The target was a DUF3293 domain-containing protein from Alcaligenaceae. Its binding site combined helical surfaces with adjoining loops, and the binder was a nanobody.

Target sequence: MPNTSNSVCIRQAFDAARYVIEAPGADIVLHIGQASTAARALLIALEANCAALITAYNPGGCVVDHAINQAAQRALQRDTEALGLTSMQGYNSAEDGSPPIEPTVVLFRPSQAEADALAQRYGQLAYVLLGQEGMPVLRWL

Starting nanobody sequence: EVQLVESGGGLVQAGESLRLSCAASGSTDGIVFSGWYRQPPGKQREGVAAINSYDVILYAESVKGRFAISKANAKNTVYLQMNSLRPEDTAVYYCKVIKRVRSYWGQGTQVTVSS

Predicted complex (target, then binder):
Amino acid sequence: MPNTSNSVCIRQAFDAARYVIEAPGADIVLHIGQASTAARALLIALEANCAALITAYNPGGCVVDHAINQAAQRALQRDTEALGLTSMQGYNSAEDGSPPIEPTVVLFRPSQAEADALAQRYGQLAYVLLGQEGMPVLRWL
Amino acid sequence: EVQLVESGGGLVQAGESLRLSCAASGSTDGIVFSGWYRQPPGKQREGVAAINSYDVILYAESVKGRFAISKANAKNTVYLQMNSLRPEDTAVYYCKVIKRVRSYWGQGTQVTVSS
Repeated sequence: MPNTSNSVCIRQAFDAARYVIEAPGADIVLHIGQASTAARALLIALEANCAALITAYNPGGCVVDHAINQAAQRALQRDTEALGLTSMQGYNSAEDGSPPIEPTVVLFRPSQAEADALAQRYGQLAYVLLGQEGMPVLRWL
Repeated sequence: EVQLVESGGGLVQAGESLRLSCAASGSTDGIVFSGWYRQPPGKQREGVAAINSYDVILYAESVKGRFAISKANAKNTVYLQMNSLRPEDTAVYYCKVIKRVRSYWGQGTQVTVSS
């Protein structure tokens, strides 16, 4: 996300971003507020009623050095493995697919408390909740 | 507004240690990330170490094992202990904090490591 001094600009950027699940066979591209038949099919295949897409990159919505971001993402990955839930990898990008690229963990069937705690632990402003119908929405913290 | 003041820089010989301090003042509630960056002569600024409000500690690989970040919440201060210093650690060291949607930088403190 570009450096901004205004929370409205950050919300607009989060709403406009591309959120990608790296699923077997093909990437699934999500857009906030638009139901995805591919995402719904994935959830059905995994017998999941929801998913959360969470990153550790760029806490507070502020650009952070790549090496520090990578270390944070590895720590997040270890934390999510400890939960024992099904997961996949993903990433987000700017609306046009350009950098910055932020890796995500796609966590299936987390409780809201689990997903909130992970995102908060890594200083995130929001994460993506993917509901049963394949509709991604932002959960602001 | 958050104001950051770095201190503890100076000239040392290779192999020696220094401890940098970053004192935060002003509206310090809600800091989610505190970190140290450095700018070597003629190079771009690079991240060194970070600590967040949940005490997750992160290091760049080049300093892992030699540098240690810590904080004293009661003093709103973040420290960087730099051990086994090398000439390539010579840089201006900057403190950075992030509150939601905003980042703040200190003025920097010079660290010079002679051989």

Residues are numbered sequentially along each chain, without an antibody numbering scheme. Initially, the nanobody's CDR1 and CDR3 met the target's Pro59–Val64 loop, CDR2 lay against helices bearing Ile68 and Arg121, and CDR3 also reached Ile10 and Leu125. All structures and binding changes came from a computational model assessing predicted interfaces, and none was measured. Each design was compared with its parent, the best design up to that point.

## Design 1: Val101Met

The predicted effect of Val101Met on target engagement was negligible. In CDR3, valine had packed against the target's Ile10 and formed a backbone-to-backbone hydrogen bond with Gly60. The longer methionine kept both and reached Ser7, without apparent benefit. The starting sequence remained the parent.

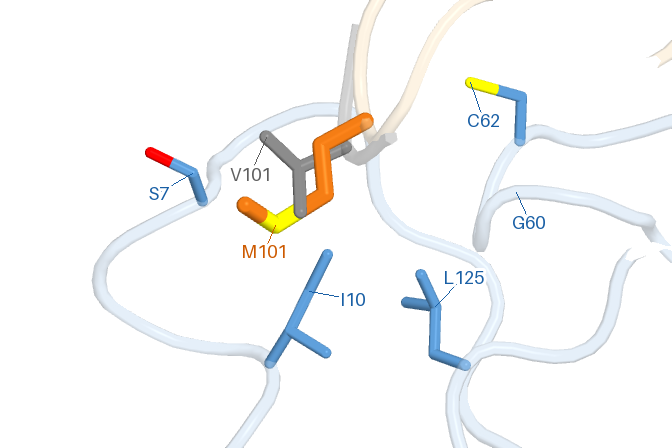
Val101Met near target Ser7, Ile10 and Gly60, with the old side chain gray, the new one orange and target residues blue. Throughout, dashed lines are the polar contacts of just the one model drawn; the text goes by what most predictions agree on, which may be fewer bonds.

## Design 2: Tyr54Glu/Tyr59Glu

When Tyr54Glu/Tyr59Glu was introduced into CDR2, predicted binding declined. Tyr54 had rested on the target's Gln120 and Arg121, whereas Tyr59 only grazed Ile68 and Ala71. The variant could not be placed reliably. Exchanging aromatic rings for carboxylates may have removed useful packing, but neither substitution could be singled out.

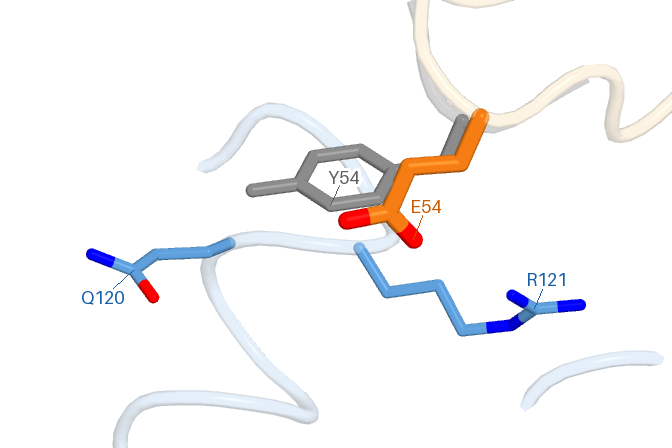
Tyr54Glu, overlaid on the parent's pose, beside target Gln120 and Arg121.

## Design 3: Ser103Asn

With Ser103Asn in place, the binder was predicted to underperform the parent. This CDR3 serine made only glancing contact with the target's Cys62, yet the larger, neutral amide left the binding orientation uncertain. So slight a contact did not explain the loss.

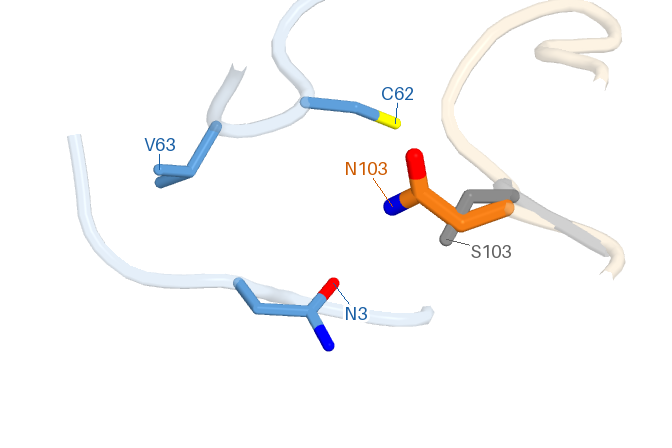
Ser103Asn, overlaid on the parent's pose, near target Cys62 and Val63.

## Design 4: Ile98Tyr/Val101Leu

Ile98Tyr/Val101Leu reduced modelled engagement. In the parent's CDR3, Ile98 packed against the target's Pro59 and Cys62, and Val101 against Ile10. No dependable complex emerged. Since position 101 had accepted methionine, crowding by the tyrosine was plausible, although it was never tested alone.

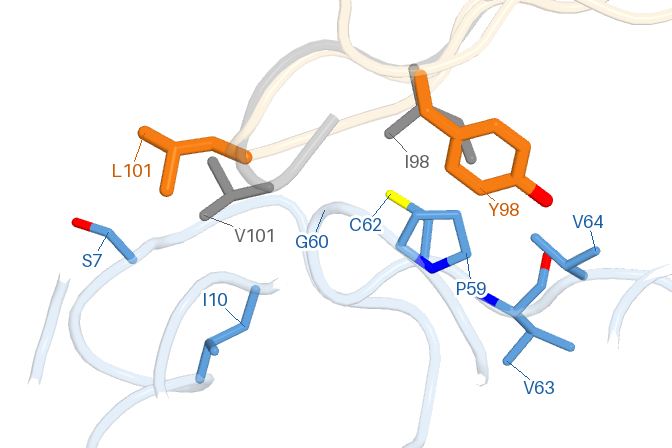
Ile98Tyr/Val101Leu, overlaid on the parent's pose, near target Ile10, Pro59 and Cys62.

## Design 5: Phe33Ile/Tyr59Phe

When the parent received Phe33Ile/Tyr59Phe, predicted binding fell. The CDR1 ring of Phe33 had spanned the target's Pro59, Val64 and Ile68, a nonpolar patch that isoleucine might cover less well. Position 59 simultaneously lost its hydroxyl, and with no reliable model of the complex, the cause remained unresolved.

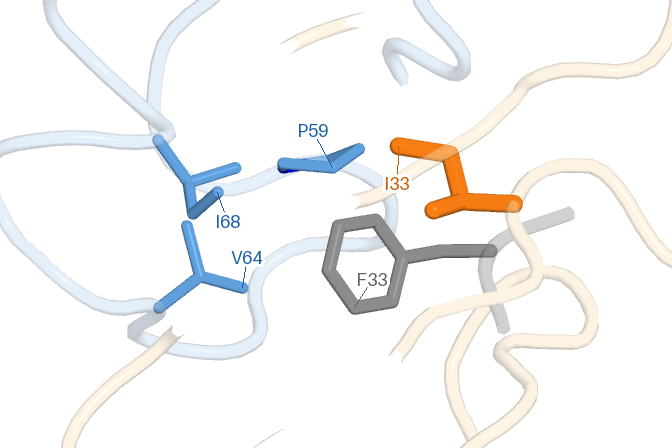
Phe33Ile beside target Pro59, Val64 and Ile68.

## Design 6: Tyr59Lys

Carrying Tyr59Lys alone, the binder fared worse in the prediction, and its placement was again uncertain. Tyr59 had merely brushed the target's Ile68 and Ala71, so it may have mattered more for supporting CDR2 than for direct contact. The starting sequence was still the parent.

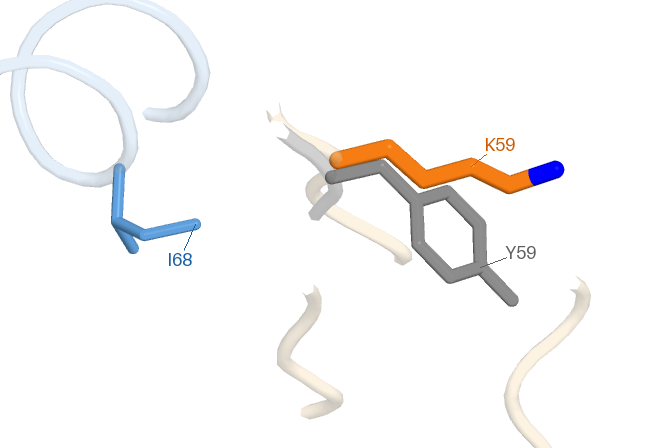
Tyr59Lys near target Ile68.

## Design 7: Ser34Thr/Val101Met

Ser34Thr/Val101Met improved predicted engagement, and both substitutions were carried forward. Neither serine nor threonine at CDR1 position 34 contacted the target consistently. Met101 preserved the contacts with the target's Ile10 and Gly60 and added Ser7 and Leu125. Because methionine alone had been neutral, the gain probably required threonine, which perhaps steadied the neighbouring loops.

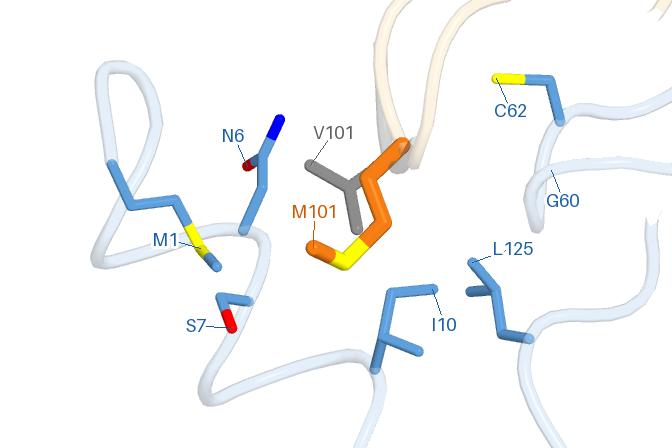
Val101Met among target Ser7, Ile10, Gly60 and Leu125.

## Design 8: Leu58Phe

When Leu58Phe was introduced, modelled binding weakened. Like leucine, the CDR2 phenylalanine packed on the target's Ile68, Ala71 and Ala72. It also reached Tyr122, but the binder's Val56 lost its own contact with that residue. The ring appeared to displace a neighbour's packing, and leucine was retained.

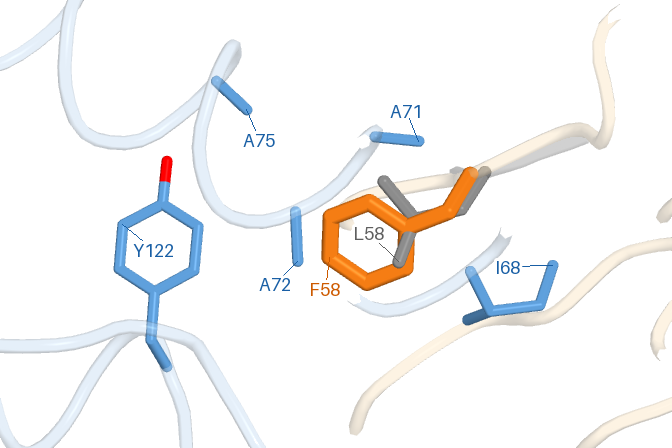
Leu58Phe against target Ile68, Ala71, Ala72 and Tyr122.

## Design 9: Ser103Asp

With Ser103Asp in place, the binder was predicted to outperform the parent by a wide margin, and replaced it. Aspartate, like serine, only skimmed the target's Cys62, while the binder's Phe33 lost contact with Val64 and Ile68. These contacts did not account for the gain. The earlier decline with similarly sized asparagine suggested a role for negative charge.

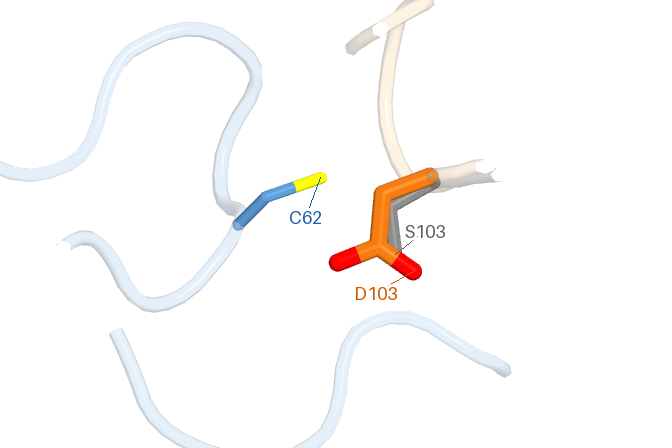
Ser103Asp near target Cys62.

## Design 10: Tyr59Pro/Asp103Glu

Tyr59Pro/Asp103Glu lowered predicted engagement and was discarded. Tyr59 had lightly contacted the target's Ala67, Ile68, Ala71 and Arg74, of which proline kept only Ala71. Glu103 grazed Val63 as well as Cys62. The binder's Phe33 regained Val64 and Ile68, but its Val32 and Val56 lost the target's Gly123 and Tyr122, respectively. Either substitution could have shifted the interface.

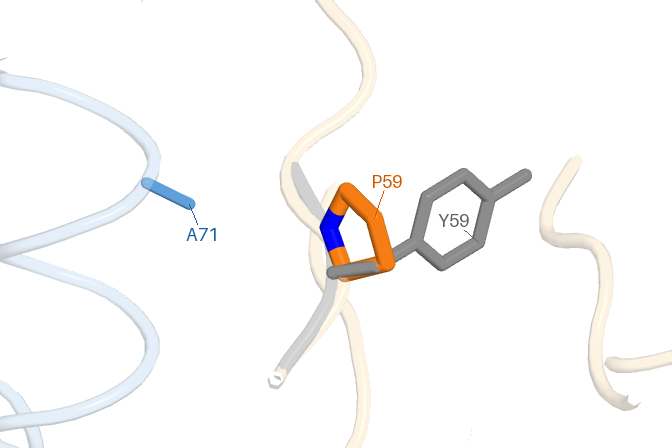
Tyr59Pro near target Ala71.

## Design 11: Asp103Glu

When Asp103Glu was introduced alone, predicted binding declined sharply. Glutamate again brushed the target's Cys62 and Val63, and the binder's Phe33 recovered its wider packing. However, the binder's Val32 left Gly123, and its Arg100 lost a hydrogen bond to the target's Leu141 backbone. Charge alone evidently did not suffice, and the shorter aspartate was kept.

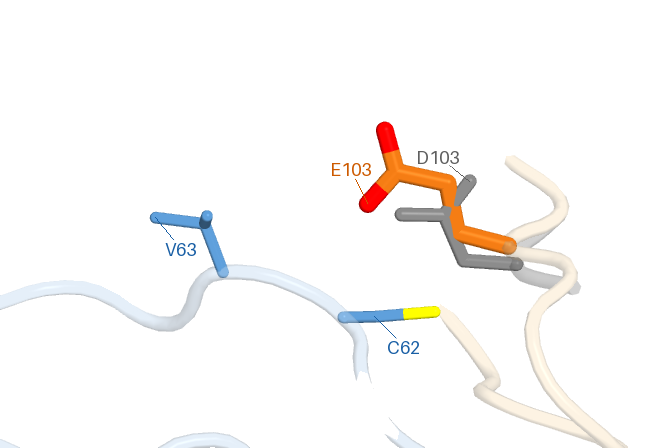
Asp103Glu near target Cys62 and Val63.

## Design 12: Arg100Gln

With Arg100Gln in place, the binder fell far below the parent in the model. The CDR3 arginine had packed on the target's Leu125 and bonded to the Leu141 backbone. Shorter, uncharged glutamine kept only the packing. The missing hydrogen bond was the visible difference, though not necessarily the cause.

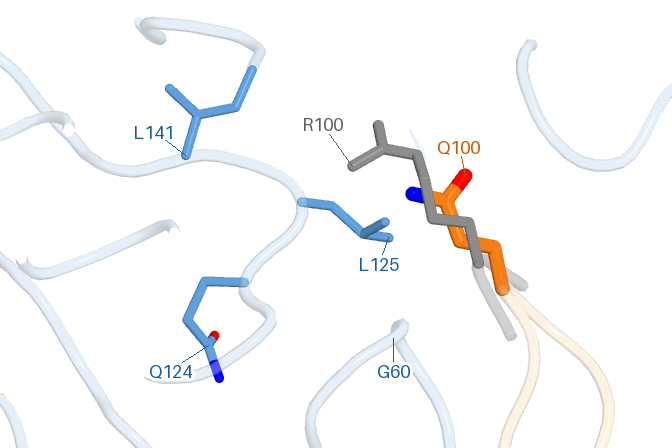
Arg100Gln near target Leu125 and Leu141.

## Design 13: Lys96Trp

Lys96Trp raised predicted engagement and entered the parent. At the base of CDR3, lysine had hydrogen-bonded to the target's Val63 backbone, whereas tryptophan packed on Val64. The binder's framework Tyr37 also gained a hydrogen bond to the target's Asp65 backbone. Covering the valine with a broad ring, together with this new bond, probably outweighed the bond surrendered.

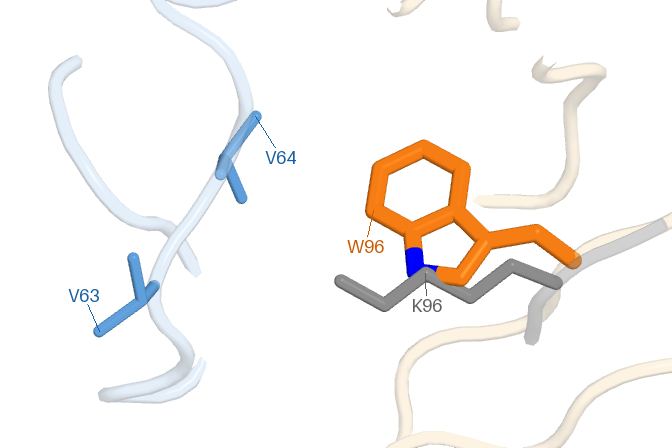
Lys96Trp beside target Val63 and Val64.

## Design 14: Val32Asn/Tyr54Ala

When Val32Asn/Tyr54Ala was introduced, predicted binding dropped steeply. Asn32 in CDR1 still met the target's Gly123. Ala54 retained packing and a backbone hydrogen bond with the target's Arg121 but no longer reached Gln120, and the binder's Arg100 lost its bond to Leu141. Ring removal and added polarity were both plausible, inseparable causes.

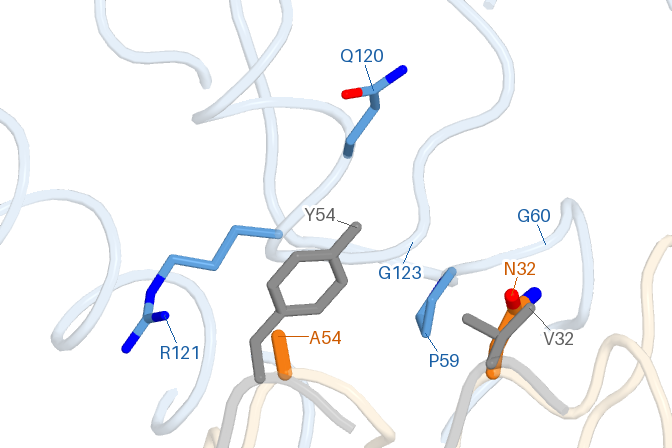
Val32Asn/Tyr54Ala near target Gln120, Arg121 and Gly123.

## Design 15: Lys99Phe

With Lys99Phe in place, the binder was predicted to match the parent, which was retained. The CDR3 lysine had skirted the target's Gly60 and Cys62, while phenylalanine made no persistent contact. The binder's Met101 took over the target's Leu125 from Arg100, and the hydrogen bonds to Gly60 and Leu141 disappeared. The loop apparently tolerated another arrangement.

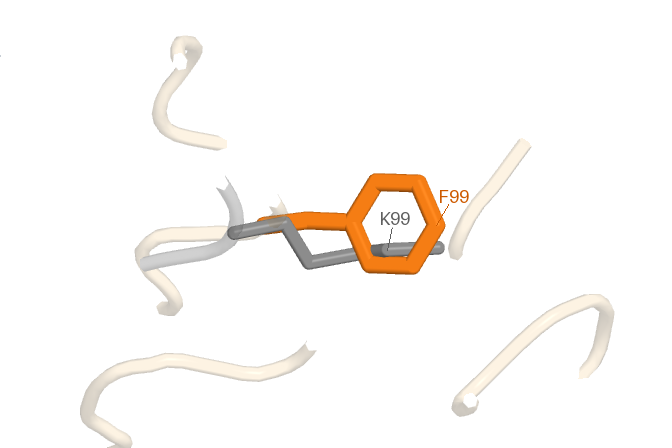
Lys99Phe, with no target residue close enough to be drawn.

## Design 16: Arg100Asp

Arg100Asp left modelled engagement essentially unchanged and was not adopted. Aspartate gave up the target's Leu125 and Leu141 and touched Met1 instead. The binder's Met101 again picked up Leu125 while losing its bond to Gly60. Neither positive charge nor the Leu141 bond thus seemed essential in this parent, leaving glutamine's large penalty in an earlier one unexplained.

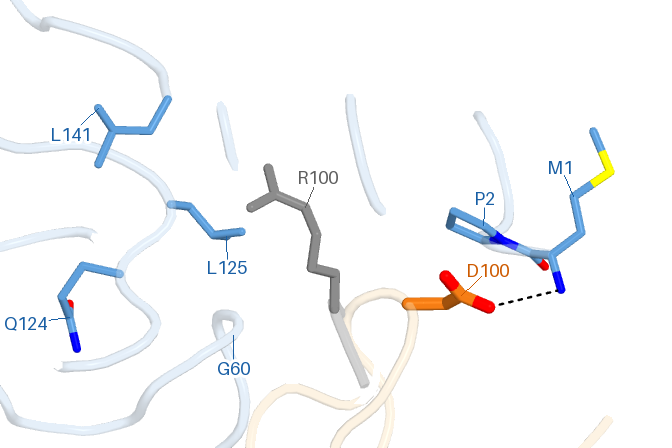
Arg100Asp near target Met1, Leu125 and Leu141.

## Design 17: Val56Tyr

When Val56Tyr was introduced into CDR2, predicted binding deteriorated markedly. Tyrosine kept valine's contacts with the target's Arg121 and Tyr122 and added Ala75, while the binder's Met101 gained the target's Pro2. The added contacts did not explain the decline, although the ring may have fitted poorly between the helices. Valine was retained.

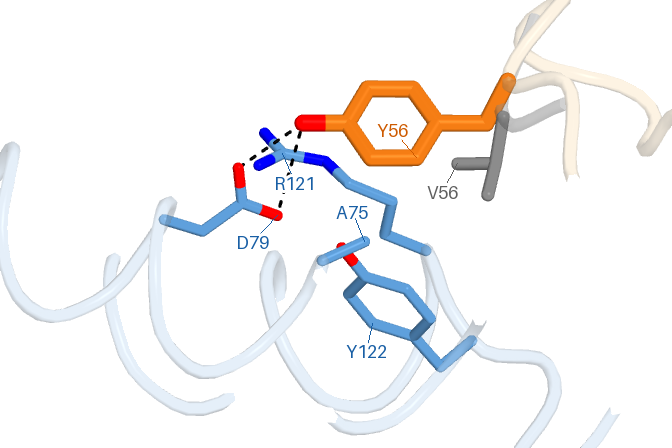
Val56Tyr among target Ala75, Arg121 and Tyr122.

## The resulting interface

The best design overall was design 13, carrying Ser34Thr/Lys96Trp/Val101Met/Ser103Asp. It had a confidently modelled interface and was predicted to bind far better than the starting nanobody.

Final sequence: EVQLVESGGGLVQAGESLRLSCAASGSTDGIVFTGWYRQPPGKQREGVAAINSYDVILYAESVKGRFAISKANAKNTVYLQMNSLRPEDTAVYYCWVIKRMRDYWGQGTQVTVSS

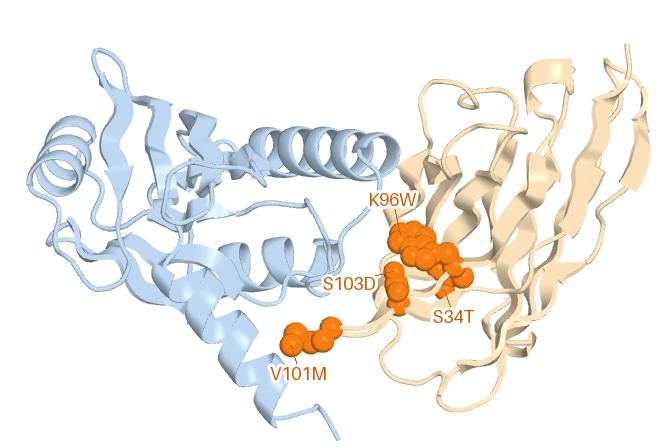
The final complex, with the target pale blue, the binder pale orange and side chains differing from the start as orange spheres.

The predictions favored nonpolar coverage of the target's Pro59–Val64 loop, supplied by the binder's Phe33, Ile98 and Trp96, with Met101 reaching the target's Asn6 and Ile10. Against the helices, they favored compact aliphatic side chains at binder positions 56 and 58, and retention of Tyr54 over the target's Gln120 and Arg121. Polar contacts completed the interface: the binder's Asn52 bonded to the target's Arg121 backbone, its Tyr37 and Gly47 to Asp65, and its Glu61 formed a salt bridge with Arg74. Binder position 100 accommodated arginine or, in the final background, aspartate.

Positions with little direct contact also mattered. The model favored specifically aspartate at binder position 103, threonine at 34 alongside Met101, and keeping Tyr59. It disfavored aromatic rings at 56 and 58, glutamine at 100, and asparagine or glutamate at 103. On this surface, additional contacts alone were a poor guide to predicted binding.